# Fitting a minibinder to an Asn/Gln amidotransferase domain

How does a small protein grip a surface where long, flexible, positively charged side chains stand beside glycines and nonpolar patches? Charged and polar groups need partners to replace the water they lose, while nonpolar groups need a close fit. This is the problem posed by a largely helical site on our target, an Asn/Gln amidotransferase domain-containing protein from Zingiberales.

The target sequence: MKLIVDPAAIEALVDKVLAANPKQLEQYRAGKTRLQGFFAGQVMKESKGKANPLVLNKILGVKLKGES

The starting minibinder, 87 residues long: MEIVKAKLTIEVEKNGKEYKVIRFFEVDKNNIEKGVIDKFKKEFEILRKKGYNPIAVVIDLDIDDDDFVNKLKLKLSVILYSLKAMQ

Folding the sequences together gives this model.
């Protein structure tokens, strides 16, 4: 099994997971910051374990804070 | 021994249907990570032997440290997929 380390490929997986979980995203932005770990787990599930965990979590942190 | 209350949620699949398995347990505050990982590994083996396919995992801990909990959630997800690759 080969890890996905390309940031663009992982970013696409993160975008897909956030789009698929709008209720949880709303809850995160309302203050449930522990949902970041939930989203990370869903990215791992979507990639079938191939996404590099450090890269996906870094991208998640950026996306979840929003682009202000 | 000071304990921390924990909630482990494992998403599993069997015959095309998804379920959530929830376990409440306690871990030693001085050894939280090991206690949680050991419990998850035991639950993973039990579920696999019963024919379930674990696909996601989440841990919640009764502690005031969101960064620690989020990092442990990620680590459990990595362990889940490492264990599945050993099949």
């Amino acid at each position: 099994m080969k890890l996905i380390v390309d940031p663009a490929a992982i970013e696409a997986l993160v975008d897909k997971v956030l789009a698929a979980n709008p209720k949880q995203l709303e809850q995160y932005r309302a203050g449930k910051t522990r949902l970041q770990g939930f989203f990370a787990g869903q990215v791992m599930k979507e990639s079938k374990g191939k996404a590099n965990p450090l890269v996906l979590n870094k991208i998640l942190g950026v996306k979840l804070k929003g682009e202000s | 021994m000071e304990i921390v209350k924990a909630k482990l949620t494992i998403e599993v699949e069997k015959n095309g249907k998804e379920y959530k398995v929830i376990r409440f347990f306690e871990v030693d505050k001085n050894n939280i990570e090991k206690g949680v990982i050991d419990k998850f590994k035991k639950e993973f083996e039990i579920l696999r032997k019963k024919g379930y396919n674990p696909i996601a995992v989440v841990i919640d801990l009764d502690i005031d440290d969101d960064d620690f909990v989020n990092k442990l959630k990620l680590k459990l997800s990595v362990i889940l997929y490492s264990l599945k690759a050993m099949q």

Every structure and outcome here is a computed view of the interface, not a laboratory measurement. Each mutant is made from, and compared with, the best design so far, which we call the incumbent.

## A85Y

How does A85Y bind compared with the starting design? Far more weakly, the prediction says. The binder's A85, in helix 2, only grazes target M1, and the tyrosine mutant has no reliable docking arrangement. Perhaps the ring needs more room than this spot offers.

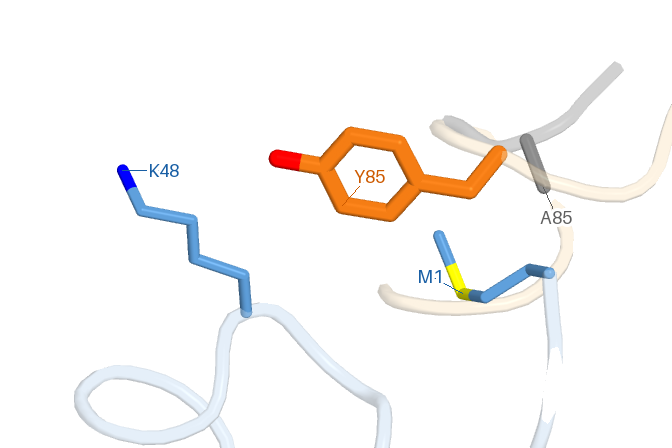
A85Y is overlaid on the incumbent's pose near target M1 and K48, with the old side chain gray, the new one orange and target residues blue. Dashes in these pictures mark polar contacts in a single prediction; the text counts only contacts that most of the models share.

## D66K

Which binds more tightly, the D66K mutant or the incumbent? The incumbent, by a wide predicted margin. The binder's D66, in helix 2, hydrogen-bonds to target T33 and lies against target R34, forming a salt bridge. The mutant cannot be placed with confidence, plausibly because lysine removes that pairing and brings like charges together.

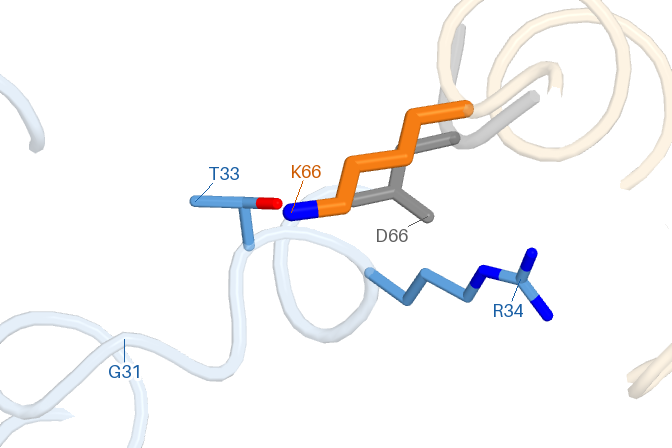
D66K is overlaid on the incumbent's pose beside target G31, T33 and R34.

## L74V

Is L74V a stronger or weaker binder? Weaker, as modelled. On binder helix 2, L74 rests against target P53 and N57. The shorter valine may fail to reach them, although the mutant's position is too uncertain to tell.

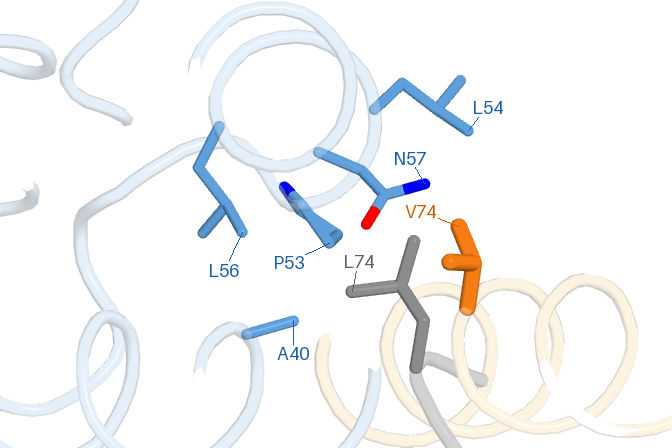
L74V is shown with target A40, P53 and N57.

## Y81H

Does Y81H improve affinity? No, predicted affinity drops sharply. The binder's Y81, further along helix 2, lies across target M44, K45, K48 and G49. No dependable pose emerges with histidine, whose smaller, more polar ring probably covers this patch poorly.

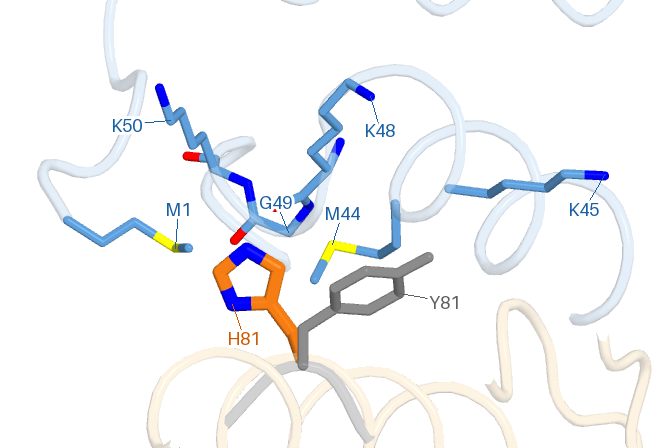
Y81H is overlaid on the incumbent's pose among target M44, K45, K48 and G49.

## L61A

With L61A, is binding tightened or loosened? Seemingly neither, in the prediction, so the incumbent stays. Binder position 61, in strand 3, hydrogen-bonds to target R34 through its backbone, which alanine does just as leucine did. A salt bridge also appears between binder D60 and target R34, without evident benefit.

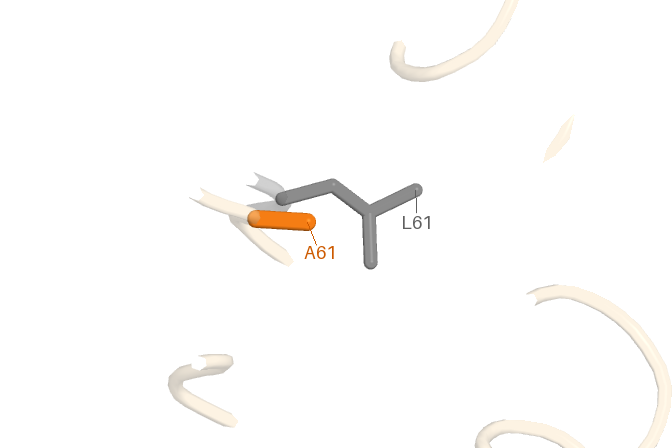
L61A is shown with no target residue close enough to draw.

## E11V

How does E11V compare with the incumbent? It is predicted to bind much more weakly. From binder strand 1, E11 makes a hydrogen bond to target Q42 and a salt bridge with target K45. Valine's side chain can supply neither, which may explain why the mutant finds no convincing pose.

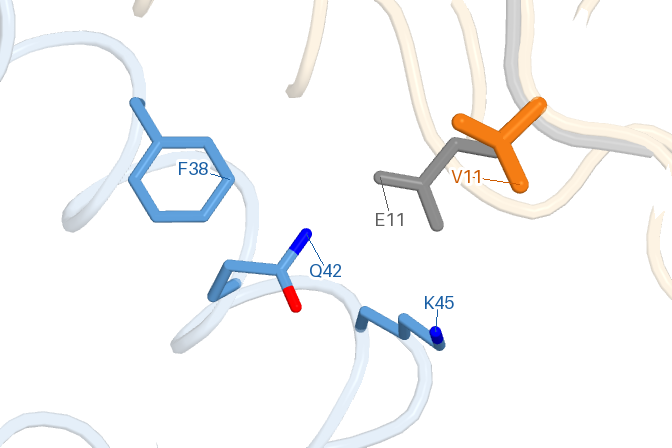
E11V is overlaid on the incumbent's pose near target F38, Q42 and K45.

## D66L

Which holds the target more tightly, D66L or the incumbent? The incumbent is expected to, by far. Leucine lacks the carboxylate that engages target T33 and R34, and the mutant's placement is unresolved. Since a neutral residue also fares badly here, repulsion is unlikely to be the whole explanation for lysine.

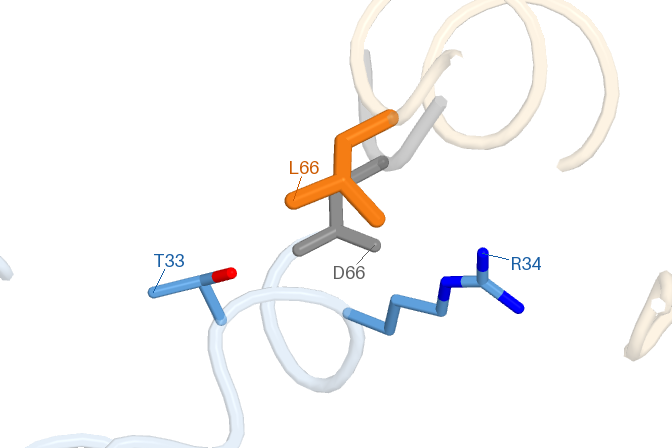
D66L is overlaid on the incumbent's pose beside target T33 and R34.

## A56L

Does A56L make a stronger or weaker binder? A weaker one, by prediction. The binder's A56, in strand 3, just brushes target Q42 and K45. Leucine might crowd them, but there is no trustworthy mutant pose to confirm it.

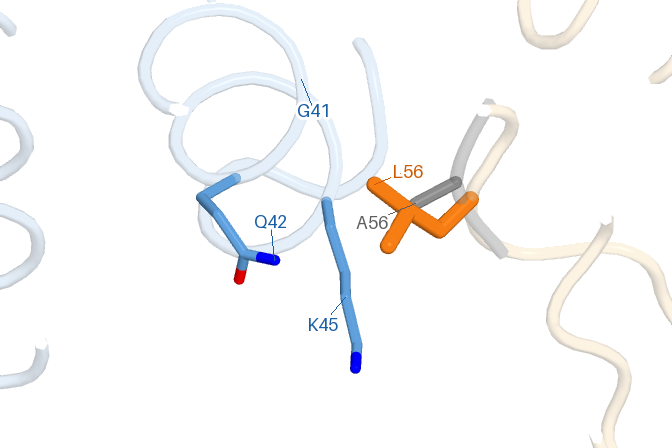
A56L is shown with target G41, Q42 and K45.

## E11S

Can E11S raise affinity? No, computed affinity falls steeply, and the docking becomes uncertain. Serine is polar, but it is short and uncharged. Taken with valine, this suggests that engaging target Q42 and K45 takes glutamate's reach, its charge, or both.

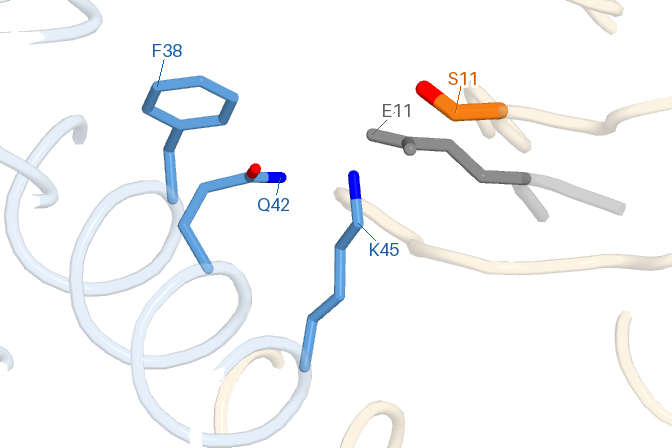
E11S is shown with target F38, Q42 and K45.

## L61F

Does L61F tighten or loosen binding? Apparently neither, as modelled, and leucine stays. Phenylalanine keeps the same backbone hydrogen bond to target R34, and its ring adds no contact with the target.

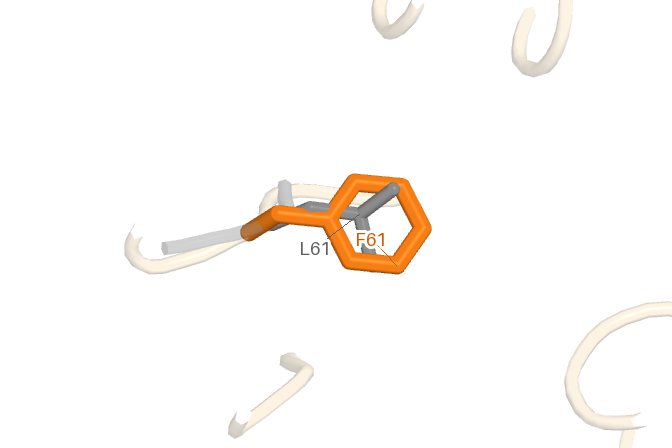
L61F is shown with no target residue within drawing range.

## K73Q

How does K73Q bind relative to the incumbent? More tightly in the prediction, and it becomes the new incumbent. In binder helix 2, K73 lay against target G37 and hydrogen-bonded to the backbone of target R34. Glutamine keeps only the packing. Elsewhere, binder D60 gains a salt bridge with target R34, while binder Y81 loses contact with target K45.

Removing a positive charge near the target's arginine may be what helps. The new bridge alone is a doubtful explanation, since it also appeared with L61A.

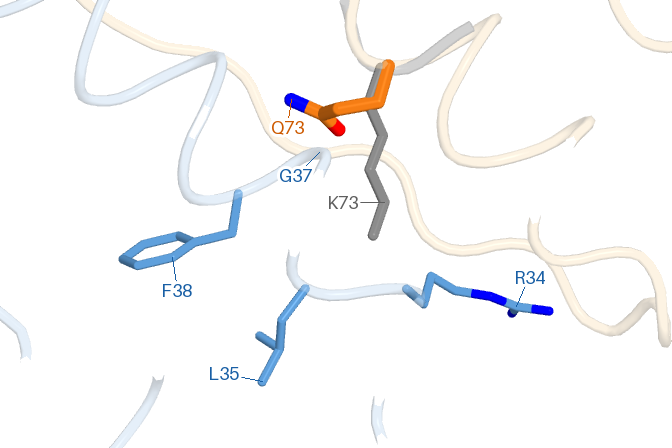
K73Q is shown with target R34, L35, G37 and F38.

## L61M

Which binds more tightly, L61M or the incumbent carrying K73Q? Neither; their predictions look equivalent, and the edit is set aside. The backbone hydrogen bond to target R34 persists, as it did with alanine and phenylalanine, so the side chain seems to matter little.

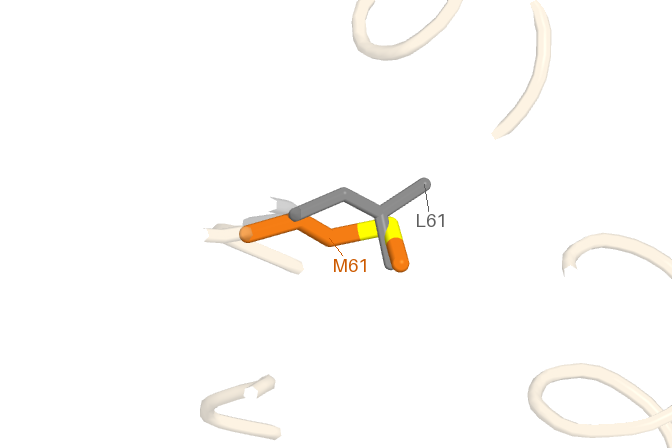
L61M is shown with no target residue near enough to include.

## V58N

Is V58N stronger or weaker than the incumbent? Stronger, as computed, so it is carried forward with K73Q. At this position in binder strand 3, valine and asparagine alike only skim target F38. These contacts do not explain the gain.

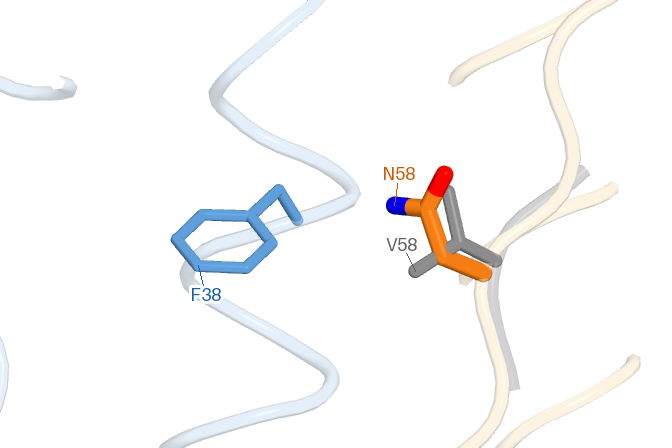
V58N is shown beside target F38.

## L74S

Does L74S improve affinity? No, predicted affinity drops. Serine trades leucine's packing against target P53 and N57 for a hydrogen bond to that same N57. The backbone of target G37 gains a hydrogen bond from binder N58 and loses one from binder Q73, while binder Y81 comes away from target M44. As with valine, lost bulk is a plausible cause.

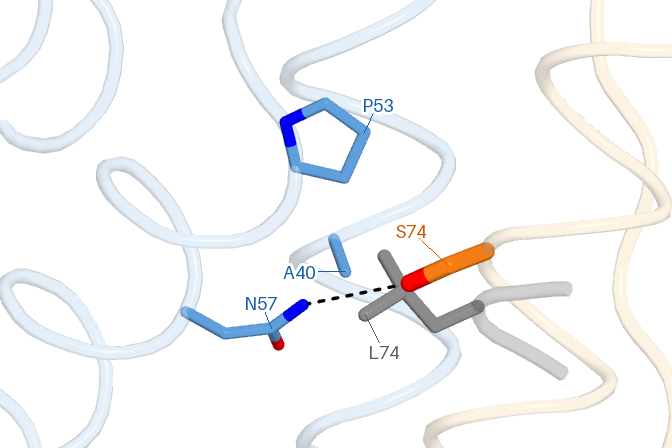
L74S is shown with target A40, P53 and N57.

## N70S

With N70S, is binding tightened or loosened? Tightened, by the look of the prediction, and this mutant takes over as incumbent. In binder helix 2, N70 hydrogen-bonded to the target backbone at T33 and G37 and rested against target R34. Serine keeps the G37 bond and the R34 contact.

Binder D66 now packs against target T33 and bonds to its backbone, and binder N58 settles against target F38. Binder Q73 loses its hydrogen bond to target G37, and binder L74 its contact with target P53. The smaller side chain may let this part of the helix sit closer.

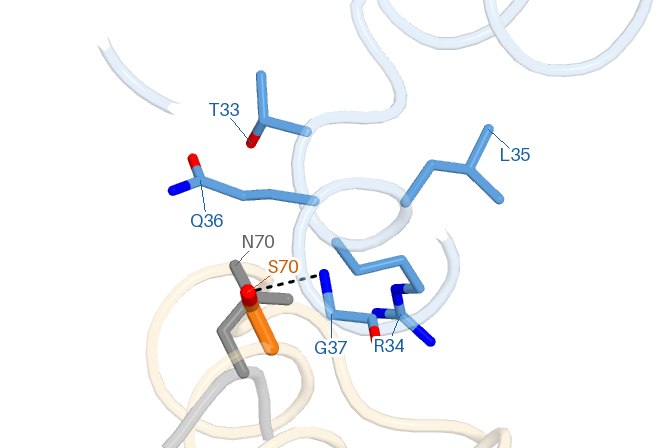
N70S is shown with target T33, R34 and G37.

## D66Q

How does D66Q bind compared with this incumbent? Far more weakly, according to the prediction. Glutamine still touches target R34 and bonds to its backbone, but the salt bridge and the contacts with target T33 disappear.

The pose shifts, bringing binder E18 and I55 to target K48 and packing binder E11 against target K45. Binder E11 loses its bond to target Q42, and binder N58 and S70 stop packing against target F38 and R34, respectively. Lysine, leucine and glutamine all point to a need for aspartate's compact negative charge.

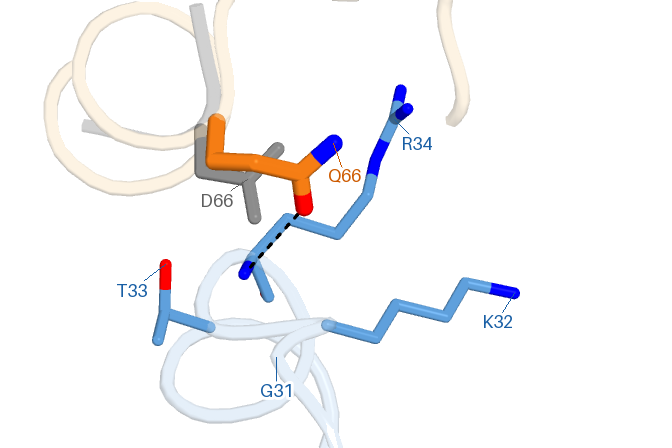
D66Q is shown with target G31, K32, T33 and R34.

## I55V

Which binds more tightly, I55V or the incumbent? Neither; they are predicted to be about level, so isoleucine stays. From binder strand 3, either residue rests against target K45, suggesting that isoleucine's extra carbon adds little.

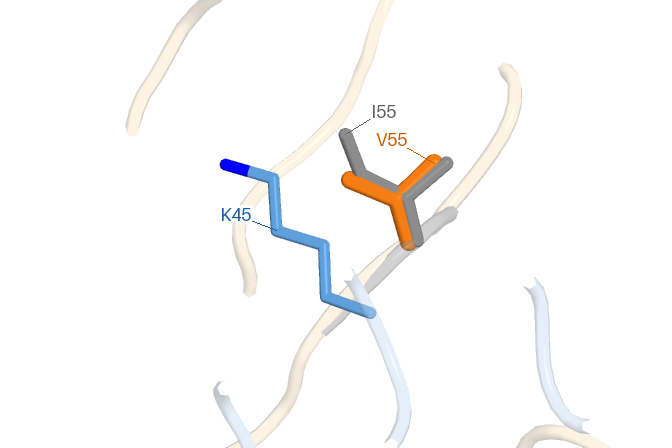
I55V is shown beside target K45.

## What this target wants

The best design carries V58N, N70S and K73Q. It has a confidently modelled interface and is predicted to bind far better than the starting design.

Its sequence: MEIVKAKLTIEVEKNGKEYKVIRFFEVDKNNIEKGVIDKFKKEFEILRKKGYNPIAVNIDLDIDDDDFVSKLQLKLSVILYSLKAMQ

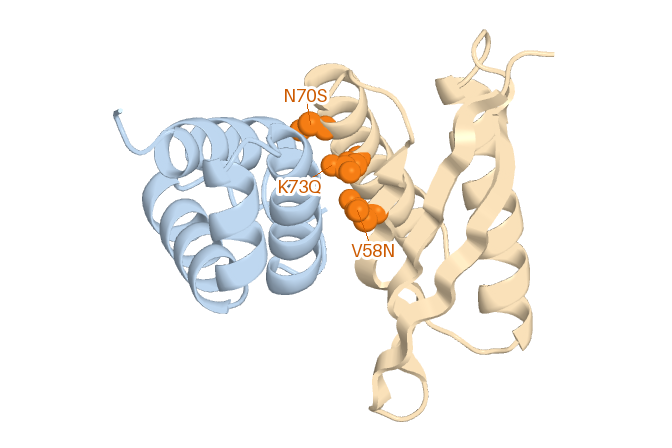
The whole final complex shows the target in pale blue and the binder in pale orange, with side chains that differ from the start as orange spheres.

The predictions favor acidic partners for the target's positive charges, above all binder D66 at target T33 and R34, and binder E11 at target Q42 and K45. Binder E18 and D60 also form salt bridges, though neither was edited. For packing, they favor tyrosine at binder position 81, against target M44, K48 and G49, and leucine's bulk at binder position 74, beside target N57.

Around target G37 and F38, they prefer the binder's neutral, polar N58, S70 and Q73. Binder position 61 contributes through its backbone and accepts varied nonpolar side chains, while position 55 takes isoleucine or valine. The edits to avoid, by these predictions, are those that remove the binder's negative charge at 11 or 66, shrink its side chains at 74 or 81, or replace its alanines at 56 and 85 with something bulky.